Fitting an antibody to a charged face of a dehydratase

A surface crowded with charges poses an awkward chemical problem. Burying a charged group strips away its water, so a binder must supply a partner for it while still finding nonpolar surface to pack against. The site here, on 4a-hydroxytetrahydrobiopterin dehydratase from unclassified Pelagibacteraceae, mixed acids and bases with scattered hydrophobic residues across helices and loops. All structures and binding outcomes described here were computed, and none was measured.

Target sequence: MEDWPKDQQGRLSKVFTFKNYRKSFAFVSQVAMLAEKKNHHPEIILDYGKVTISLISHDVQKITERDLELATQIDKIYSA

Starting antibody Fv: VH: QVQLVQSGAEVKKPGASVKVSCKASGYTFTTKLIHWVRQAPGQGLEWMGWIDFDDGDTNYTQMFQGRVTMTRDTSISTAYMEVSRLRSDDTAVYYCARYYYDSSTLTLLIVWGKGTTVTVSS VL: QSALTQPPSASGSPGQSVTISCTGTSSDVEDGDYVSWYQQHPGKAPKLMIYEVSERPSGVPDRFSGSKSGNTASLTVSGLQAEDEADYYCSSETDNYQRVFGGGTKLTVL

This is the structural model for those sequences.
């Protein structure tokens, strides 16, 4: 599984690819439900065949363990 | 391989200061937070604070506010933790620790230093 | 310093299951999934056994499991083995990203 590079804003940002919009949307739905359960919310950008997820702890403007924990679960969803 | 290598044991008198080092080595794409945790003999773990290795920002527990200083030197990948005005109850093992994401196993891991024993006695 | 309450000791026979509790406030336990568990053998640094309430790091056997209900998190060790004899600490993260540890539980294998 590829690592999560930092974007220009200092967030952990990763692009996930899919064959079609339906699979992309299903992934977004799973990530959104995970975010609600964990009370930690990434930015999610849904495009055709592509989803971009960006993680940061907004109230401290840093990458914390909360961001790493969510990243582990997002990658598990994608690889399942 | 991610490693944290700590400086050696220290013996200090009350009122002195101690500065413990923690050198990070190995490759990682994880958070830059270095945590410091101490453990007095026969006691539990006590979180002291963290330092952000990139910008030097710190977050200390209230108990250590005003007595602890965390710094880092990015040129040698080393974090430092200094406790001033030492008392006998500061006798403890001091650990540094760092969380990282292991993308090969899709899990969170933590690396601990082996600990630095600080003894404060008259 | 600890807002997380653990029993000071627990015990079980080999092959049995033991559950260690960790009780805190809503902000420490109930409101988020930030509870973790550490195992510490004498003279050694702690080892992360569970993070995010129930997730196991690589290399931790599945006989270690975690859960929570309300303000109480639990670590369950099933199929108890001699090497499980250690101190166990729960931990959580406060709203301002400070970590807190429970007081620890000494697990004895009888």
């Amino acid at each position: 599984m590829e690592d999560w590079p930092k974007d220009q804003q200092g967030r952990l940002s990763k692009v996930f690819t899919f064959k079609n919009y339906r699979k992309s949307f299903a992934f977004v739905s799973q990530v959104a439900m995970l975010a609600e359960k964990k009370n930690h919310h990434p930015e999610i950008i849904l495009d055709y065949g592509k989803v971009t997820i960006s993680l940061i702890s907004h109230d401290v403007q840093k990458i914390t363990e909360r961001d790493l924990e969510l990243a582990t679960q997002i990658d598990k969803i994608y690889s399942a | 391989q991610v490693q944290l290598v700590q400086s050696g044991a220290e013996v200090k008198k009350p009122g002195a200061s101690v500065k413990v080092s923690c050198k990070a080595s190995g490759y990682t794409f994880t958070t830059k937070l270095i945590h410091w945790v101490r453990q007095a003999p026969g006691q539990g773990l006590e979180w002291m604070g963290w330092i952000d290795f990139d910008d030097g920002d710190t977050n200390y527990t209230q108990m250590f506010q005003g007595r602890v200083t965390m710094t880092r030197d990015t040129s040698i990948s080393t974090a430092y933790m200094e406790v001033s005005r030492l008392r006998s109850d500061d006798t403890a093992v001091y650990y540094c620790a760092r969380y990282y994401y292991d993308s090969s196993t899709l899990t969170l891991l933590i690396v601990w230093g082996k600990g630095t024993t600080v003894t404060v006695s008259s | 310093q600890s807002a997380l309450t653990q029993p000071p000791s627990a015990s079980g026979s080999p092959g049995q299951s033991v559950t260690i509790s960790c009780t805190g406030t809503s902000s420490d336990v109930e409101d988020g999934d930030y509870v973790s568990w550490y195992q510490q053998h004498p003279g050694k640094a702690p080892k992360l056994m569970i993070y995010e309430v129930s997730e196991r790091p690589s290399g931790v056997p599945d006989r270690f499991s975690g859960s929570k209900s309300g303000n109480t998190a639990s670590l369950t060790v099933s199929g108890l083995q001699a090497e499980d004899e250690a101190d166990y600490y729960c931990s959580s993260e406060t709203d301002n990203y400070q970590r807190v540890f429970g007081g620890g539980t000494k697990l004895t294998v009888l």

Numbering runs sequentially along each chain. Binder residues are marked VH or VL, and unmarked residues belong to the target. Each round altered the best design so far, called the parent.

The first round put asparagine in place of VL Tyr97 and gave a predicted loss. The tyrosine, in CDR-L3, had packed against Ser57, Asp59, Val60, Thr64 and Arg66 and hydrogen bonded to Asp59. Asparagine bonded to Asp59 through its backbone but packed only against Val60 and Thr64. A small amide probably could not cover this broad patch, and the parent was kept.

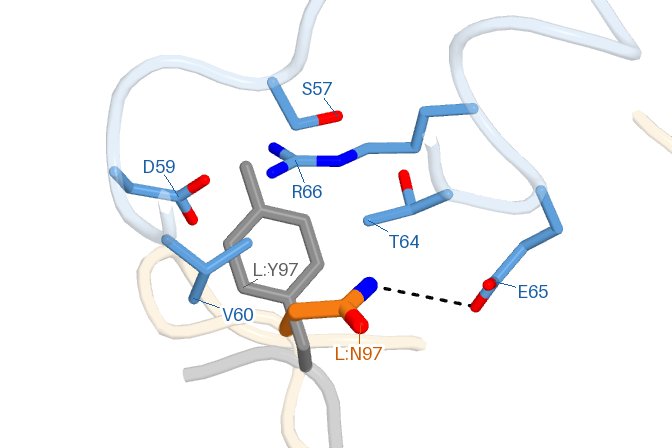
Asparagine in place of VL Tyr97 near Asp59, Val60, Thr64 and Arg66, with the old side chain gray, the new one orange and target residues blue. Each close-up shows one of several predicted models, with close polar atoms joined by dashes; the text follows the consensus of the predictions, so the two can differ.

Histidine in place of VH Lys32, with lysine in place of VL Tyr34, brought a predicted gain. In CDR-H1, the histidine grazed Lys6, where the old lysine had made no steady contact. In CDR-L1, the new lysine still packed against Arg66 but lacked the tyrosine's hydrogen bond to the Lys38 backbone, while neighbouring VL Asp33 gained a salt bridge to Lys37. Neither substitution could be credited alone, and both entered the parent.

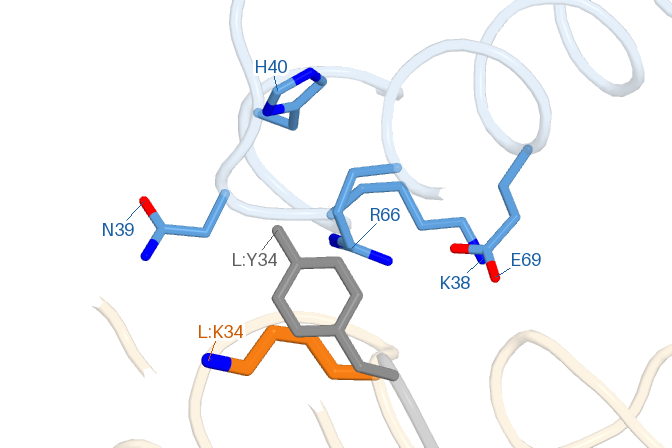
Lysine in place of VL Tyr34, with Lys38, Asn39 and Arg66.

Round three combined tyrosine in place of VH Asp52 with asparagine in place of VL Thr94, for a predicted gain. The CDR-H2 aspartate had formed a salt bridge with Lys62. Tyrosine gave this up, but packed against Lys62 and Ile63 and hydrogen bonded to the Ile63 backbone. With VH Asp55 and VH Asp57 already pairing with Lys62, a ring may have been more useful than another acid. The asparagine's backbone bonded to Arg66, and both substitutions were carried forward.

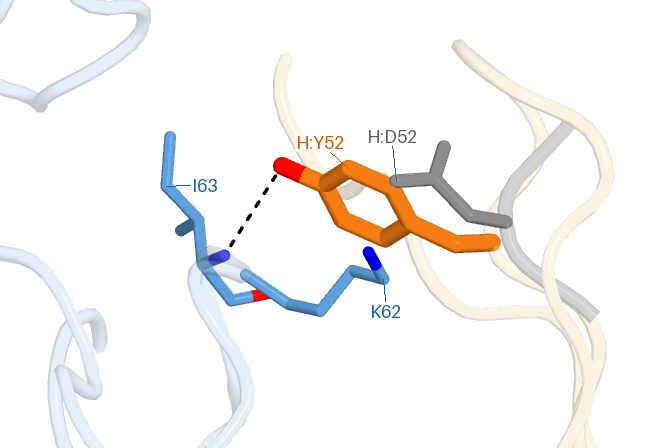
Tyrosine in place of VH Asp52, with Lys62 and Ile63.

Leucine in place of VL Glu93 produced a large predicted loss. This CDR-L3 glutamate had lain close to the like charge of Glu65, but it also formed a salt bridge with Arg66. Leucine packed against both, and the binder shifted on the target. The bridge was apparently worth more than relief from the repulsion, so the glutamate stayed.

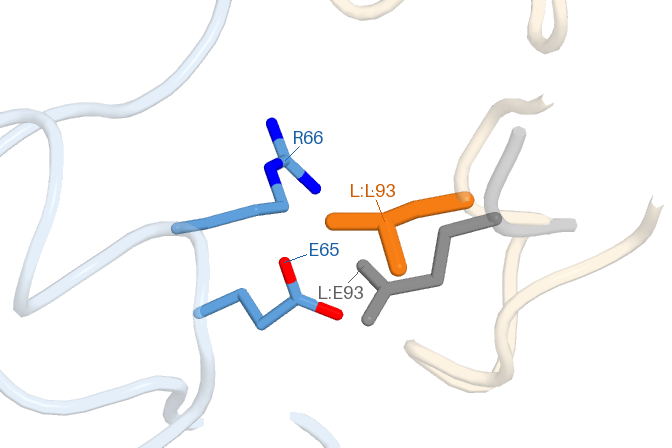
Leucine in place of VL Glu93, with Glu65 and Arg66.

With glycine in place of VH Leu33 and phenylalanine in place of VL Asn94, the predicted loss was large. The CDR-H1 leucine's packing on Thr64 and the asparagine's backbone bond to Arg66 vanished, and neither replacement made steady contact. VH His35 also lost its hydrogen bond to Glu65. Glycine may have left a gap or loosened the loop, though either substitution could have been responsible. Both were discarded.

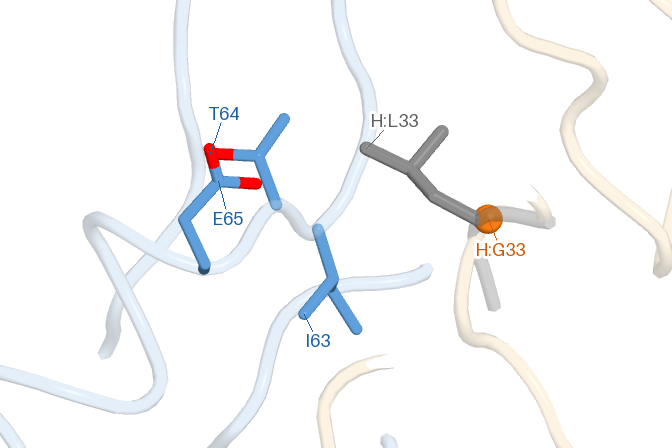
Glycine in place of VH Leu33, with Ile63, Thr64 and Glu65.

Round six introduced phenylalanine in place of VH Tyr101 and leucine in place of VL Glu55, with a large predicted loss. The CDR-H3 tyrosine had packed against Trp4, Thr72 and Asp75 and hydrogen bonded to Asp75, whereas phenylalanine lay against Glu69 and Thr72. In CDR-L2, leucine abolished the salt bridge to Lys76 and made no steady contact. Leaving Trp4 or breaking the bridge could have been costly, and the parent stood.

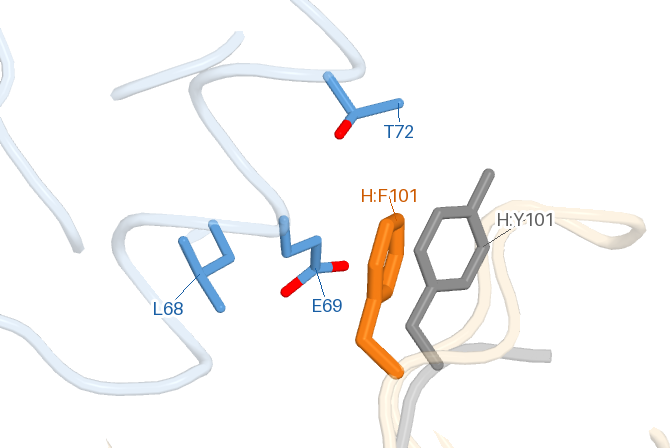
Phenylalanine in place of VH Tyr101, with Leu68, Glu69 and Thr72, the old binder overlaid on the new pose.

Valine in place of VH Asp55, together with histidine in place of VH Tyr99, led to a large predicted loss. The histidine, in CDR-H3, kept the packing on Glu65 and added a hydrogen bond to it. Valine, however, gave up the salt bridge to Lys62 and merely brushed Lys6, while VH Tyr52 lost its bond to the Ile63 backbone. A weaker hold on that target loop may have outweighed the new bond. The pair was dropped.

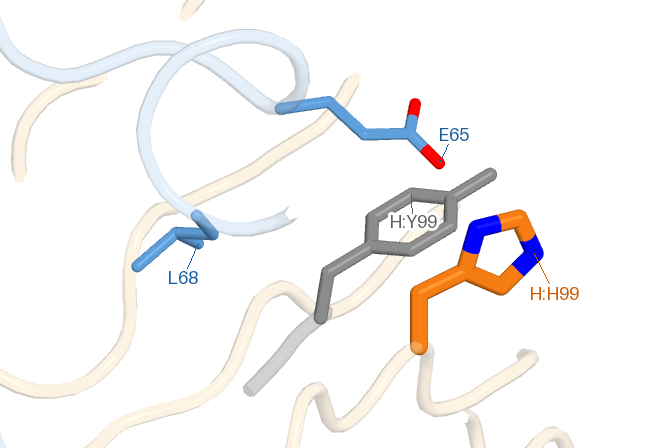
Histidine in place of VH Tyr99, with Glu65 and Leu68.

Methionine in place of VH Tyr101 left predicted binding about the same. It lost the contacts with Asp75 but kept Trp4 and Thr72 and reached Leu68 and Ala71. Packing by a flexible nonpolar chain seemed able to compensate for the hydrogen bond, which suggested that the missing hydroxyl alone did not explain round six. The parent retained tyrosine.

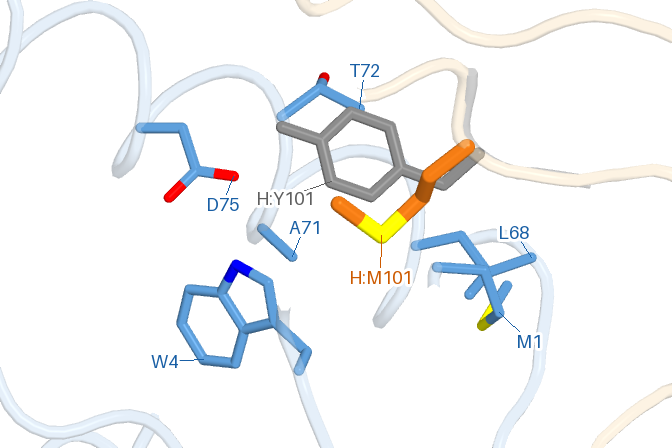
Methionine in place of VH Tyr101, with Trp4, Leu68, Ala71, Thr72 and Asp75.

Round nine paired phenylalanine in place of VH Tyr52 with tyrosine in place of VL Lys34, and a large predicted loss followed. No reliable pose emerged, so new contacts could not be read. Phenylalanine lacks the hydroxyl that presumably bonded to the Ile63 backbone, while the VL substitution reversed part of round two. Their effects could not be separated, and neither was kept.

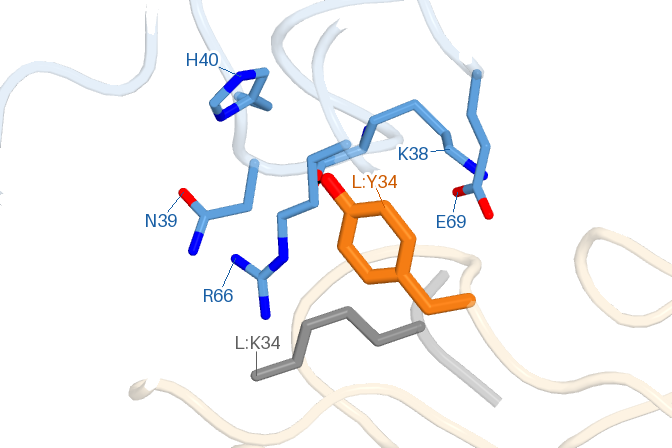
Tyrosine in place of VL Lys34, with Lys38, Asn39 and Arg66.

Tyrosine in place of VH His32 yielded a predicted gain. Histidine had by now been packing against Lys6 and Ile63, and the larger ring kept both while extending to Leu68. VH Tyr101 also gained contact with Ala71. The benefit belonged to this lone substitution, probably because it covered more hydrophobic surface, and the design became the parent.

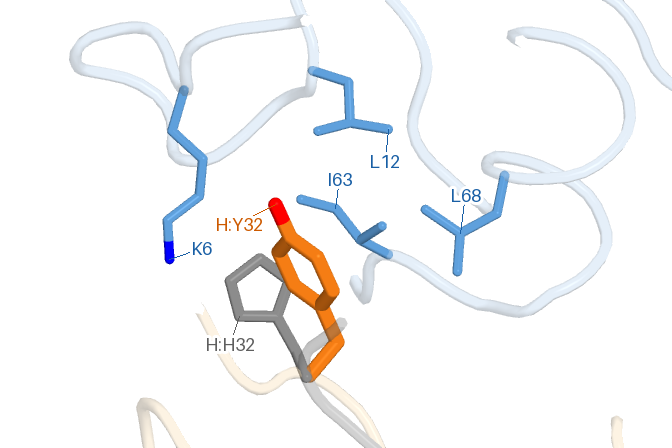
Tyrosine in place of VH His32, with Lys6, Leu12, Ile63 and Leu68.

Threonine in place of VH Leu33 and phenylalanine in place of VL Tyr51 together caused a large predicted loss. Threonine lost the packing on Thr64 and only skimmed Ile63 and Glu65. At the VL framework position, firm packing on Glu69 faded to a light touch. Shortening VH Leu33 had again accompanied a loss, though again with a second substitution, and both were rejected.

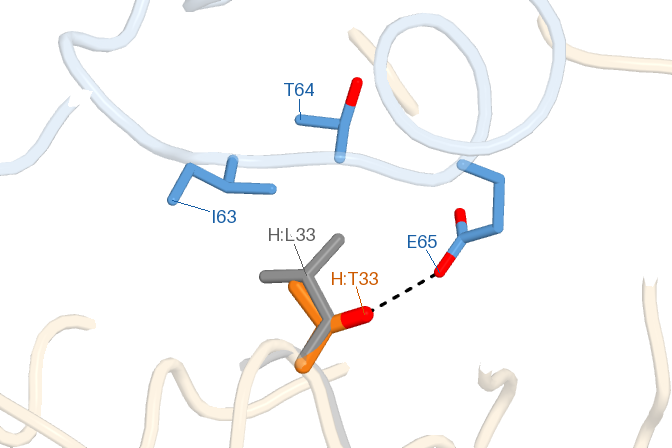
Threonine in place of VH Leu33, with Ile63, Thr64 and Glu65.

Round twelve tried methionine in place of VH Tyr101 with aspartate in place of VL Asn96, and no clear change was predicted. Methionine exchanged Ala71 and Asp75 for Leu12 and Leu68, keeping Trp4 and Thr72, in what looked like an even trade. VL position 96 made no steady contact in either form. The parent remained.

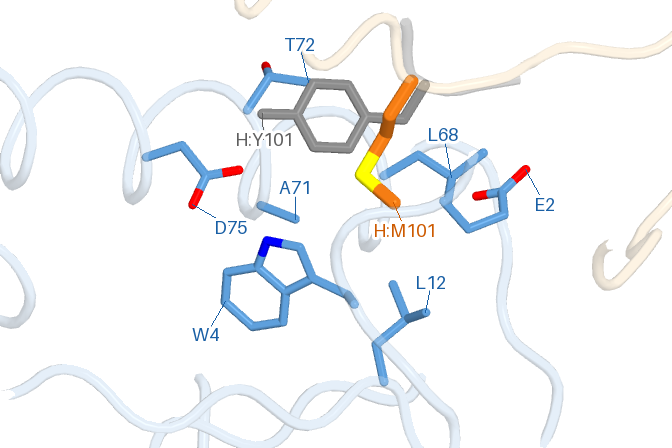
Methionine in place of VH Tyr101, with Trp4, Leu12, Leu68 and Thr72.

Methionine in place of VH Tyr101, now with leucine in place of VH Ile110, was likewise predicted to be neutral. The methionine packed as in the previous round, and neither isomer at the CDR-H3 position 110 of VH engaged the target steadily. Nothing was carried forward.

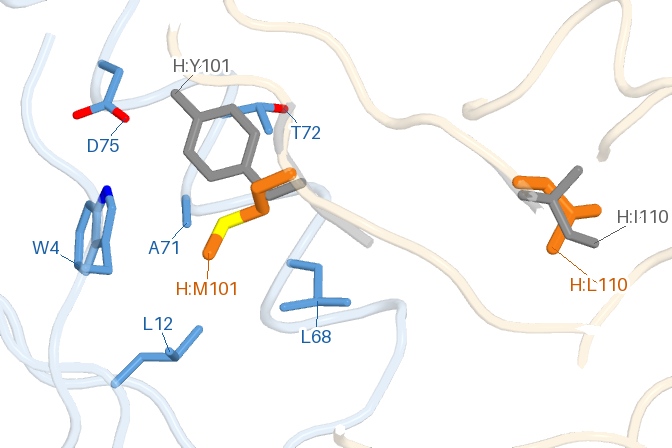
Methionine in place of VH Tyr101 and leucine in place of VH Ile110, with Trp4, Leu12, Leu68 and Thr72.

When methionine in place of VH Tyr101 was joined by asparagine in place of VL Asp31, predicted binding held level. Methionine found the same partners again. The CDR-L1 aspartate had only grazed Asn39, so losing that contact probably cost little. The parent was unchanged.

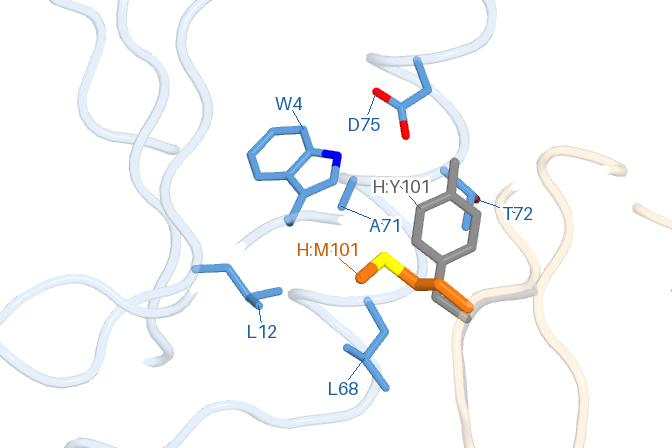
Methionine in place of VH Tyr101, with Trp4, Leu12, Leu68, Thr72 and Asp75.

Tyrosine in place of VL Asp33 gave neither a predicted gain nor a loss. Salt bridges to Lys37 and Lys38 gave way to packing against the same lysines. A lysine offers a hydrocarbon stem as well as a charged tip, which may explain why a ring served about equally well. The aspartate was retained.

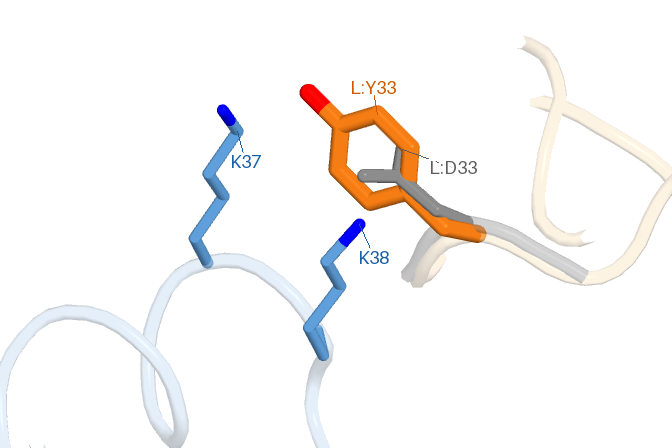
Tyrosine in place of VL Asp33, with Lys37 and Lys38.

Round sixteen set glycine in place of VH Asp55 and tyrosine in place of VL Lys34, resulting in a large predicted loss. The complex could not be modelled with confidence. Glycine removed an acid that had paired with Lys62, and tyrosine removed a lysine lying near the like charge of Arg66, so the old contacts did not explain why that lysine might help. Each position had featured in an earlier loss, neither was isolated, and the parent stood.

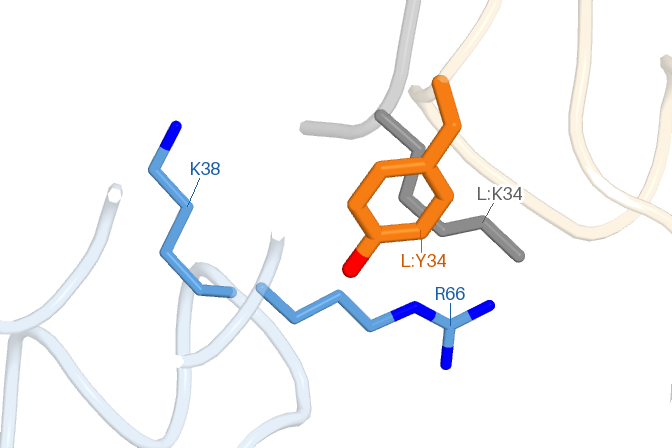
Tyrosine in place of VL Lys34, with Lys38 and Arg66.

Proline in place of VL Gly32 made little predicted difference. The CDR-L1 glycine had lightly touched Lys37, Lys38 and Asn39, while proline made no steady contact and VL Asp33 lost its bridge to Lys37. This edge of the interface seemed tolerant, but the proline was not adopted.

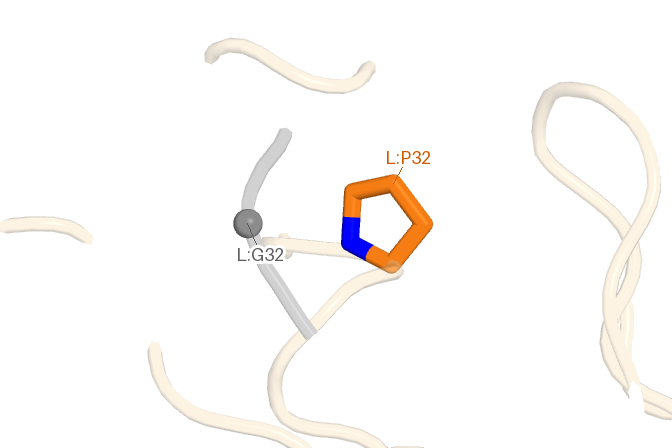
Proline in place of VL Gly32, with the old binder overlaid on the new pose and no target residue near enough to draw.

Leucine in place of VL Glu93, tried on the current parent, again gave a large predicted loss. Packing on Glu65 and Arg66 remained without the salt bridge, and the pose moved. VH Tyr32 lost Ile63 and Leu68, and VH Leu33 lost Thr64, suggesting that this charge pair in VL helped position VH as well. The substitution was rejected.

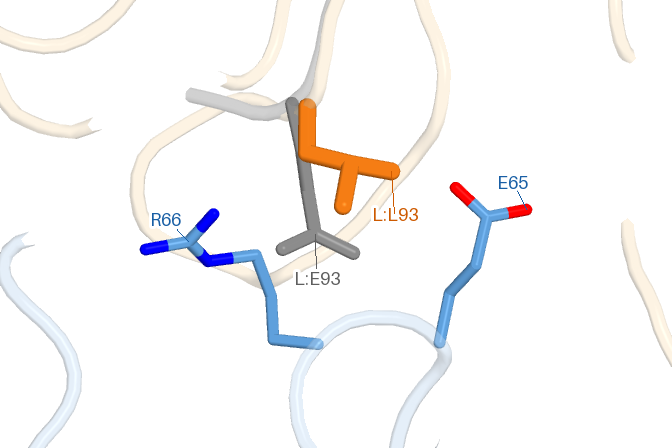
Leucine in place of VL Glu93, beside Glu65 and Arg66.

The best design was therefore that of round ten, carrying VH Tyr32, VH Tyr52, VL Lys34 and VL Asn94. It showed a large predicted gain over the start, with a confidently modelled interface.

Final sequence: VH: QVQLVQSGAEVKKPGASVKVSCKASGYTFTTYLIHWVRQAPGQGLEWMGWIYFDDGDTNYTQMFQGRVTMTRDTSISTAYMEVSRLRSDDTAVYYCARYYYDSSTLTLLIVWGKGTTVTVSS VL: QSALTQPPSASGSPGQSVTISCTGTSSDVEDGDKVSWYQQHPGKAPKLMIYEVSERPSGVPDRFSGSKSGNTASLTVSGLQAEDEADYYCSSENDNYQRVFGGGTKLTVL

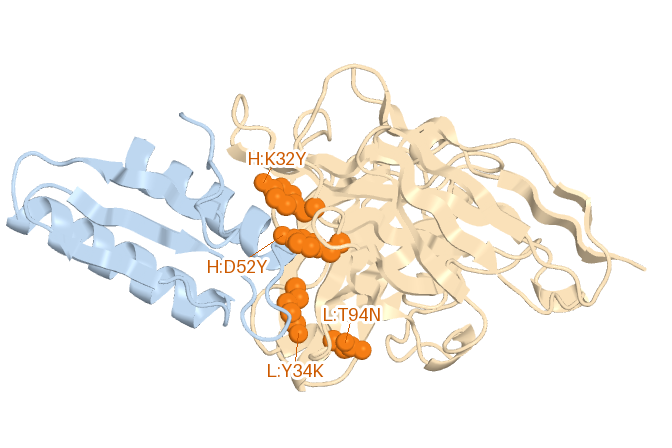
The whole final complex, with the target pale blue, the binder pale orange and side chains that differ from the start as orange spheres.

On this target, the predictions favored broad side chains on exposed packing surfaces and acids facing particular bases. Single substitutions gave the firmest support to tyrosine at VH 32 over Ile63 and Leu68, tyrosine at VL 97 across the loop around Val60, and glutamate at VL 93 against Arg66. VH 101 accepted tyrosine or methionine against Trp4 and Thr72, and VL 33 accepted an acid or a ring.

Paired substitutions pointed less certainly to tyrosine at VH 52 beside Ile63, leucine at VH 33 on Thr64, lysine at VL 34, and acids at VH 55 and VL 55 facing Lys62 and Lys76. The predictions argued against shrinking VL Tyr97 or VH Leu33, and against giving up the salt bridge to Arg66 for a nonpolar side chain, even to remove an apparent repulsion.